The surface this minibinder covers is built mostly from β-strands and their adjoining loops, with aromatic and aliphatic side chains lying beside polar and acidic ones. It belongs to a C-type lysozyme inhibitor domain-containing protein from Paracoccaceae.

Target sequence, possibly a single domain of the protein: MRYLLLSLLLATPALAESQRDGFTCAVLRSCDLQGTCTEGGEGFDLAFLGGGLEVAMNGDHLSPVYDGVLQTAAWESAGRIYQLRFTGDGAGLLTASPVEGSADEAALMTIHCSPE

Starting binder, 71 residues: QPRPGFSPEQREELERLARELAAGLSPKKRERFERFARELLENFPLLLTFEQFKDILRRRAARIAEEPEDQ

The predicted pose of the binder on its target:
């Protein structure tokens, strides 16, 4: 049957997808060092892919440095260094600071991640 | 040290659930599921709520169970 051969070909992509668990992370609040805060912001994605954590942010797909004891991930995207500390129940604290420039441009964000 | 993601009772329930789900899988699928569950619960205990961890374990076990046994 022709459908059996087609089904075999389609199974390969499905197998690859079954090994990925994705999470959507929303920025709930973002504050600068002057104490000015805004609600919301651009989010990012996390995924388990191939036994490790991956970050999708600013069109980049990254493998962060991760420490399971500290529950902390760190990565660079679009000229900023990000540090995410998981605090439980999908919540986290995310900091961003410029790779080069003034630390006064840093931001502190609360985030929430949930399964896709 | 970071806060543990689960109470002792919650951790035991997650481990029991993982064992029950793994027992329903063929040996190769069981090893893949057990590796996933161990990595998730040991390294990312703060990523999700307790109920979401249960849901992810159930979904991953179901997806693995439905894969073809040969490639």
């Amino acid at each position: 049957m022709r459908y059996l051969l087609l089904s075999l070909l389609l199974a390969t992509p499905a197998l690859a997808e079954s090994q990925r668990d994705g999470f959507t992370c929303a920025v709930l609040r973002s504050c600068d060092l002057q104490g000015t805060c805004t609600e919301g912001g651009e989010g990012f994605d996390l995924a388990f892919l191939g036994g490790g954590l991956e970050v999708a942010m600013n069109g980049d797909h990254l493998s962060p440095v991760y420490d399971g004891v500290l529950q902390t991930a760190a990565w660079e995207s679009a000229g900023r260094i990000y540090q995410l500390r998981f605090t439980g129940d999908g919540a986290g604290l995310l900091t961003a600071s410029p790779v080069e420039g003034s630390a006064d441009e840093a931001a502190l964000m609360t985030i929430h991640c949930s399964p896709e | 040290q970071p806060r543990p993601g689960f109470s002792p009772e919650q951790r035991e329930e997650l481990e029991r659930l993982a064992r029950e789900l793994a027992a329903g899988l063929s040996p190769k699928k069981r090893e893949r599921f057990e590796r996933f569950a161990r990595e998730l619960l040991e390294n990312f205990p703060l990523l999700l709520t307790f109920e979401q961890f249960k849901d992810i374990l159930r979904r991953r076990a179901a997806r693995i169970a439905e894969e073809p046994e040969d490639q």

All structures and outcomes here are computed predictions, and none is confirmed by experiment. Each design is made from the current lead, initially the starting binder, and compared with it. Changes are always in the binder.

## Design 1: position 36

The change p.Phe36Met ranks lower. In the binder's second helix, Phe36 rests against target Asp21 and Phe48. The variant cannot be placed reliably, but flexible methionine may be a poor substitute for a flat ring.

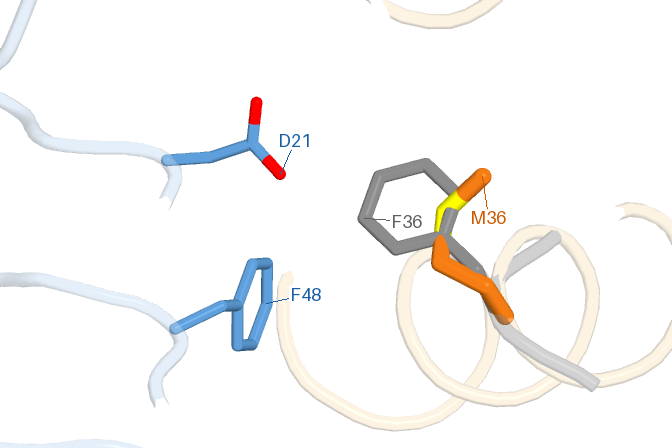
The p.Phe36Met change overlaid on the earlier pose, with the old side chain gray, the new one orange, and target Asp21 and Phe48 blue. In every panel, a dashed line is a polar contact in that particular model; the description keeps to bonds found in a majority of the models.

## Design 2: positions 46 and 59

Combining p.Leu46Ile with p.Arg59Met is predicted to weaken binding. The binder's loop residue Leu46 nestles against target Gln71, Phe86, Thr87 and Gly88, while its Arg59, in the third helix, has no stable partner. Isoleucine's branching near the backbone may fit poorly, although the new pose is uncertain and either change could be responsible.

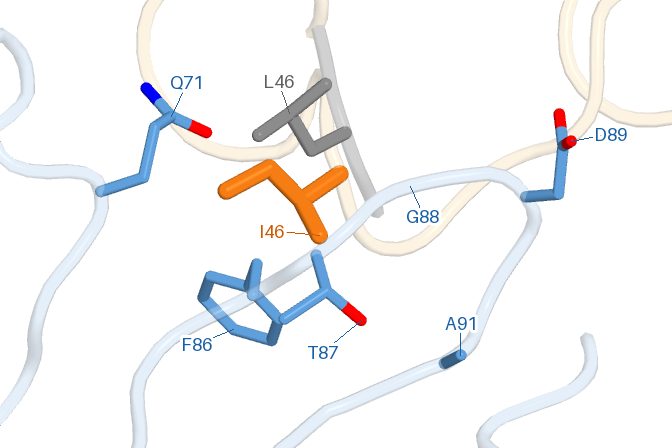
The p.Leu46Ile change overlaid on the earlier pose, near target Gln71, Phe86, Thr87 and Gly88.

## Design 3: positions 39 and 63

With p.Glu39Ser and p.Arg63Asp, predicted affinity falls. Binder Glu39 touches target Gly51. From the third helix, binder Arg63 hydrogen-bonds to the target's Arg20 backbone and forms a salt bridge with its Asp21. No dependable pose emerges, but placing like charges together plausibly contributes.

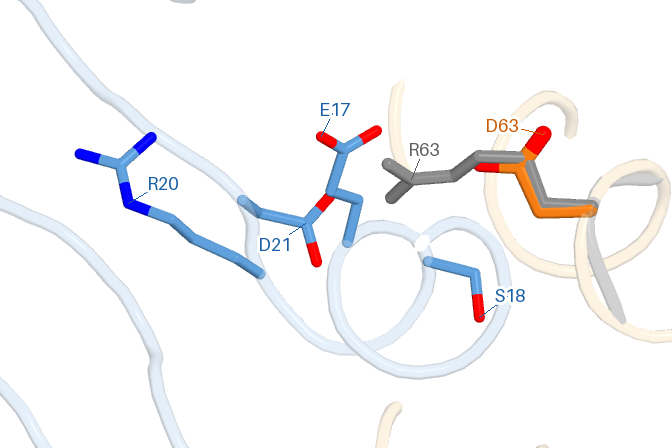
The p.Arg63Asp change overlaid on the earlier pose, near target Arg20 and Asp21.

## Design 4: position 48

A binder carrying p.Leu48Asp is predicted to bind worse. Its loop leucine lies against target Phe23 and Pro115. The aspartate's position is unresolved, though burying a charge against these nonpolar rings would probably be costly.

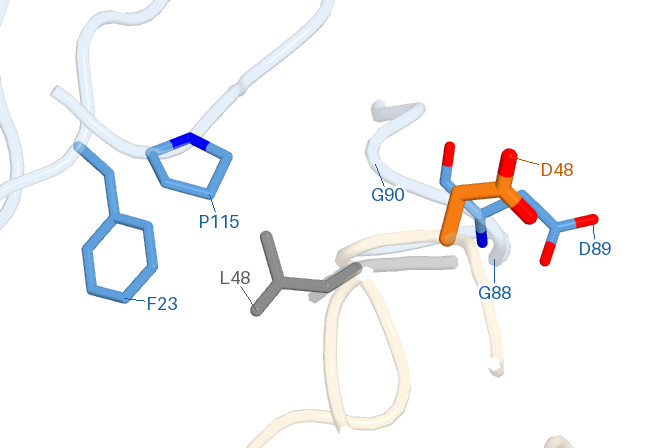
The p.Leu48Asp change overlaid on the earlier pose, beside target Phe23 and Pro115.

## Design 5: position 56

The change p.Ile56Leu ranks higher. Isoleucine, in the third helix, contacts target Phe23; leucine keeps that contact and also reaches target Asp21. Moving the branch outward seems to improve the fit without adding bulk. This design becomes the current lead.

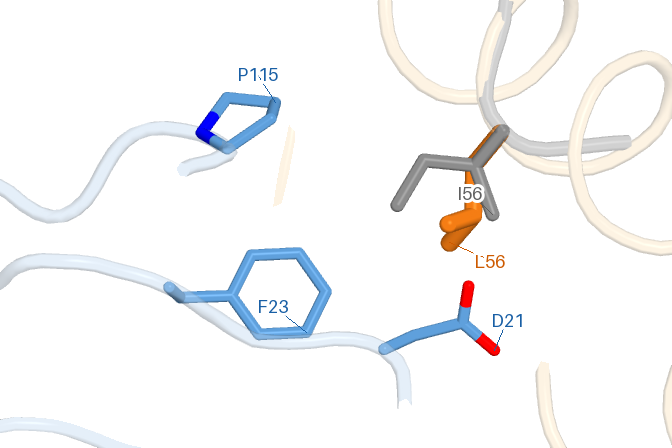
The p.Ile56Leu change beside target Asp21, Phe23 and Pro115.

## Design 6: positions 44 and 67

Together, p.Phe44Met and p.Glu67Pro rank worse. The binder's loop residue Phe44 sits against target Phe48, Leu53 and Tyr66, and its Glu67, near the C-terminus, hydrogen-bonds to target Ser18. Losing either the ring or that bond could matter, and there is no trustworthy pose to consult.

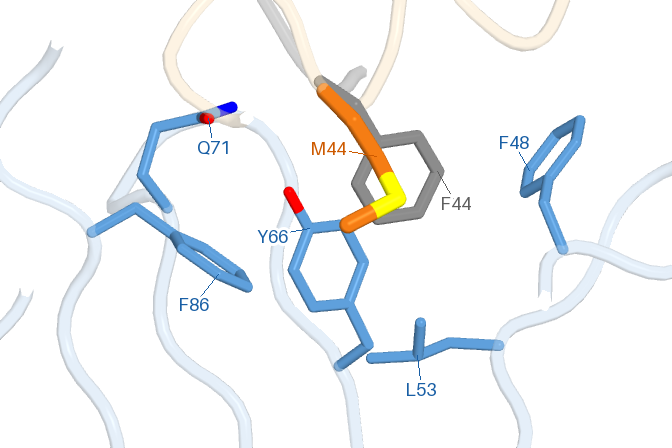
The p.Phe44Met change among target Phe48, Leu53 and Tyr66.

## Design 7: position 46

Predicted affinity falls sharply with p.Leu46Thr. Besides its side-chain packing, the current lead's Leu46 makes backbone hydrogen bonds with target Asp89 and Gly90. The variant's placement is doubtful, but smaller, more polar threonine probably fills this site poorly and may unsettle the backbone pairing.

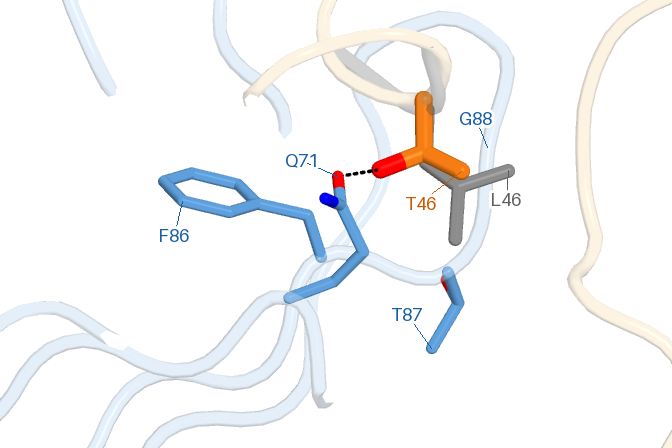
The p.Leu46Thr change beside target Gln71, Phe86, Thr87 and Gly88.

## Design 8: positions 44 and 45

The pair p.Phe44Tyr and p.Pro45Ser is predicted to strengthen binding greatly. Tyrosine preserves the ring's contacts with target Phe48, Leu53 and Tyr66. Where proline only leans on target Gln71, serine hydrogen-bonds to it through both backbone and side chain.

The neighbors adjust as well. Binder Leu46 gains backbone bonds to target Gln71 and Gly88 and loses that to Gly90. Binder Asn43 gives up its bond to target Gln71 and touches Gly68. Replacing proline frees a backbone NH, which may enable this network, though neither change is tested alone. Both are carried forward.

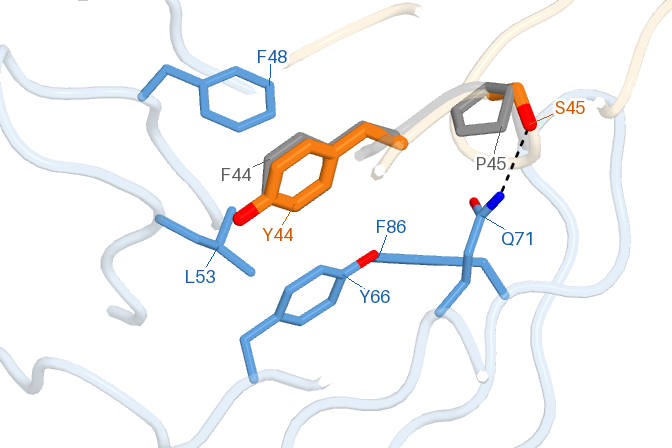
The p.Phe44Tyr and p.Pro45Ser changes with target Phe48, Leu53, Tyr66 and Gln71.

## Design 9: positions 46 and 56

A design with p.Leu46Thr and p.Leu56Ile ranks far lower. It removes the leucine beside target Gln71 and Phe86 and the one beside target Asp21 and Phe23. Its pose is unreliable, but the outcome agrees with designs 5 and 7, which favor leucine at each position.

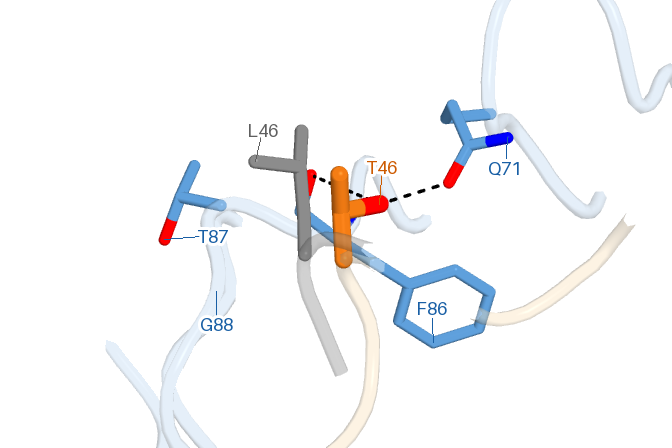
The p.Leu46Thr change facing target Gln71, Phe86, Thr87 and Gly88.

## Design 10: positions 44 and 63

With p.Tyr44Asn and p.Arg63Tyr, the binder is predicted to bind much worse. Asparagine offers no ring to target Phe48, Leu53 and Tyr66, and tyrosine cannot replace the salt bridge to target Asp21. Both losses may count, although the new contacts remain unknown.

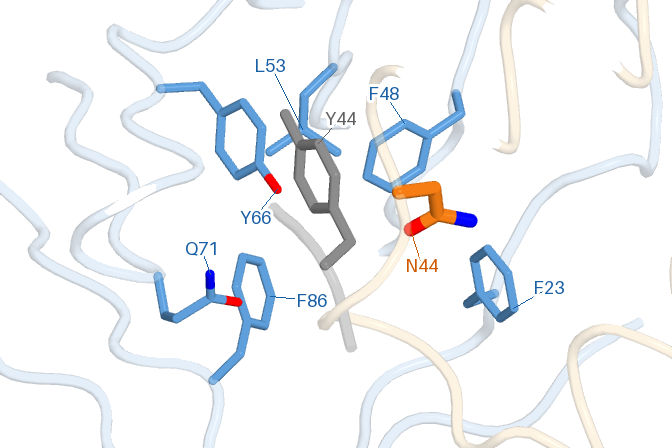
The p.Tyr44Asn change near target Phe48, Leu53 and Tyr66.

## Design 11: positions 45 and 60

The changes p.Ser45Lys and p.Arg60Asn rank far worse. Binder Ser45 bonds to target Gln71, while binder Arg60, in the third helix, engages the target's Gln19 backbone and Asp21 carboxylate. Lysine may be too long and neutral asparagine too short, but no convincing pose is available to check this.

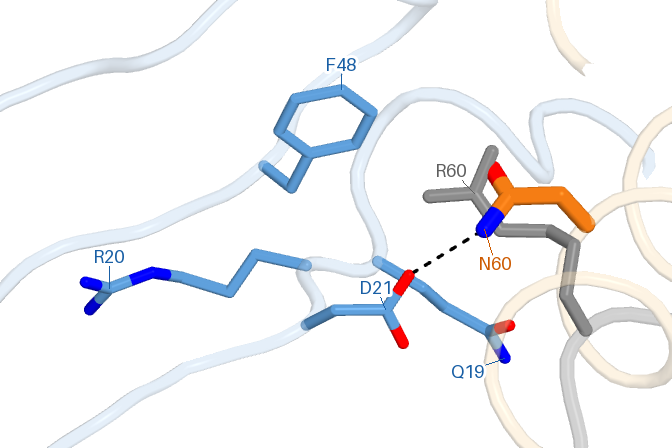
The p.Arg60Asn change near target Gln19, Arg20, Asp21 and Phe48.

## Design 12: positions 2 and 63

Introducing p.Pro2Gln and p.Arg63Leu is predicted to weaken binding greatly. Proline only grazes target Val69, and glutamine finds no lasting partner. Leucine loses arginine's bonds to the target's Ser18 and Arg20 backbones and its salt bridge to target Asp21. This looks like the costlier change, even though binder Arg59 now pairs with that aspartate.

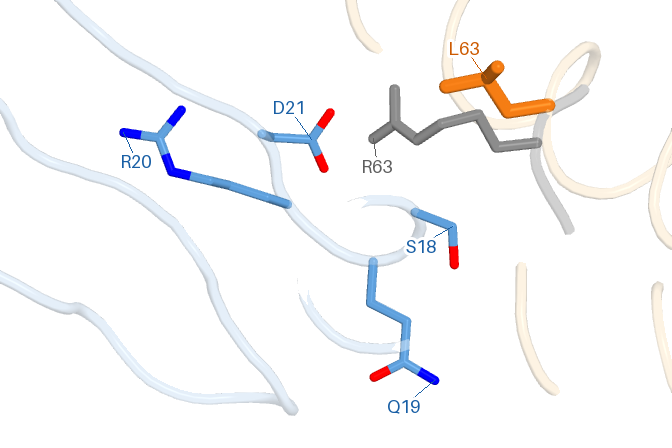
The p.Arg63Leu change opposite target Ser18, Gln19, Arg20 and Asp21.

## Design 13: positions 3 and 40

Predicted affinity rises with p.Arg3Met and p.Leu40Val. Near the N-terminus, arginine brushes target Val69 and Gln71, whereas methionine makes no consistent contact. In the second helix, valine meets target Phe48 as leucine does. These contacts do not explain the gain. Both changes enter the current lead.

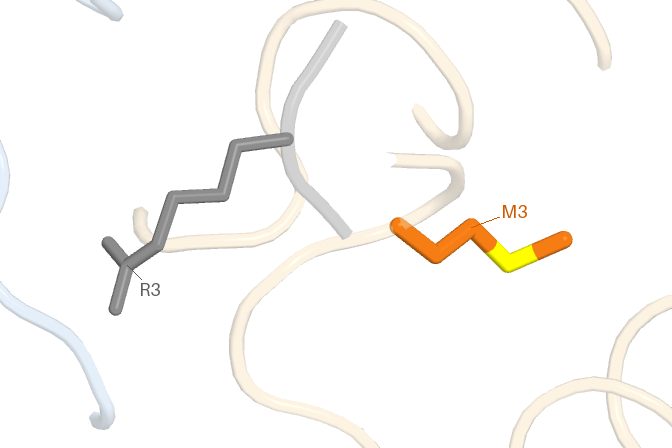
The p.Arg3Met change, with the old binder overlaid on the new pose.

## Design 14: positions 48 and 63

The combination of p.Leu48Tyr and p.Arg63Lys ranks much lower. Tyrosine keeps target Phe23 and hydrogen-bonds to target Asp21, but leaves target Pro115. Lysine merely skims target Ser18 and forms no salt bridge. Binder Arg60 also loses its bridge to target Asp21, and binder Leu47 its backbone bond to target Gly90. New contacts, including a bridge from binder Arg59, apparently cannot offset the disruption.

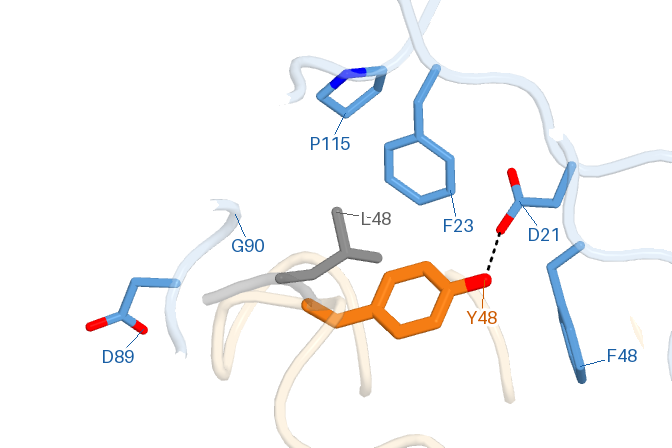
The p.Leu48Tyr change beside target Asp21, Phe23 and Pro115.

## Design 15: position 67

The change p.Glu67Tyr leaves predicted affinity about the same. Glutamate's hydrogen bond, now to target Gln19, gives way to packing against that residue, perhaps an even trade. The current lead stays.

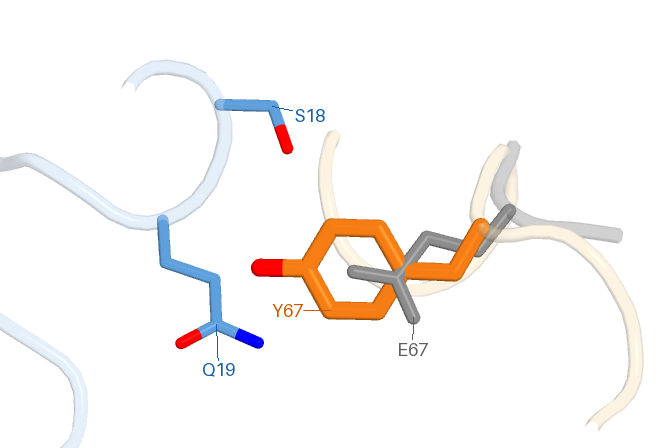
The p.Glu67Tyr change near target Ser18 and Gln19.

## Design 16: position 67 again

A design with p.Glu67Arg ranks roughly level with the current lead and is not kept. Arginine also replaces the hydrogen bond with packing against target Gln19, while binder Arg60 stops packing there. Tolerance of a charge reversal suggests that position 67 is peripheral.

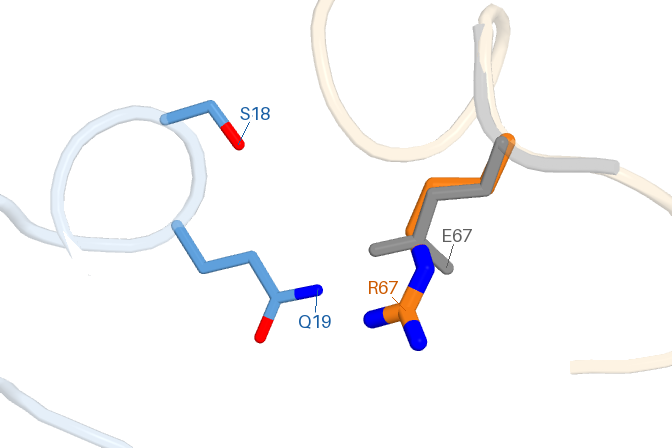
The p.Glu67Arg change near target Ser18 and Gln19.

## Design 17: positions 36 and 44

With p.Phe36Ile and p.Tyr44Ser, predicted affinity falls steeply. Both original rings contact target Phe48, and the tyrosine also covers target Leu53 and Tyr66. The variant has no well-defined placement, but its smaller side chains probably leave this hydrophobic patch poorly covered.

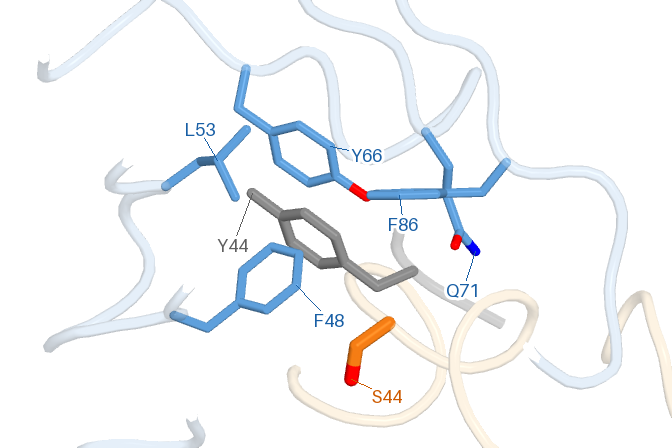
The p.Tyr44Ser change among target Phe48, Leu53 and Tyr66.

## What this target wants

The best overall is design 13, which ranks far higher than the start and has a confidently predicted interface. It carries p.Arg3Met, p.Leu40Val, p.Phe44Tyr, p.Pro45Ser and p.Ile56Leu.

Final binder: QPMPGFSPEQREELERLARELAAGLSPKKRERFERFAREVLENYSLLLTFEQFKDLLRRRAARIAEEPEDQ

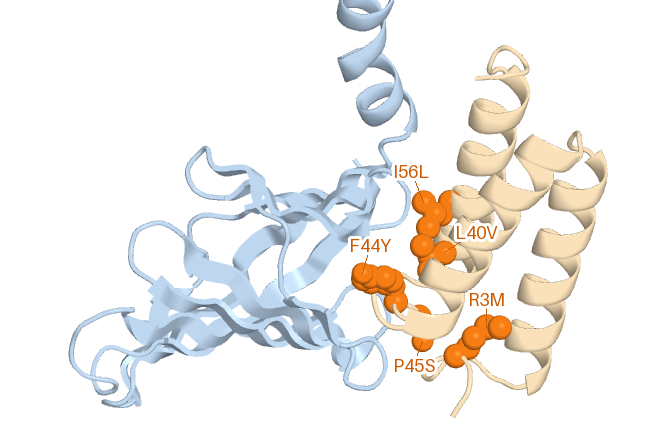
The final complex, with the target pale blue, the binder pale orange, and side chains that differ from the start as orange spheres.

The predictions favor a binder loop that combines hydrophobic packing with backbone hydrogen bonds. It presents an aromatic ring at 44 to target Phe48, Leu53 and Tyr66, and serine at 45 to target Gln71. Leucines at 46, 47 and 48 together cover target Phe86, Phe23 and Pro115, although position 47 is never varied.

On the binder's helices, they favor phenylalanine at 36, leucine at 56, and arginines at 60 and 63 that reach both target Asp21 and the nearby backbone. Evidence for positions 44, 45, 60 and 63 comes only from paired changes, so those preferences are less certain. Position 67 accepts quite different side chains.

The predictions argue against removing the binder's rings at 36 or 44, placing a β-branched residue at 46 or an acid at 48, and replacing the arginines that face target Asp21.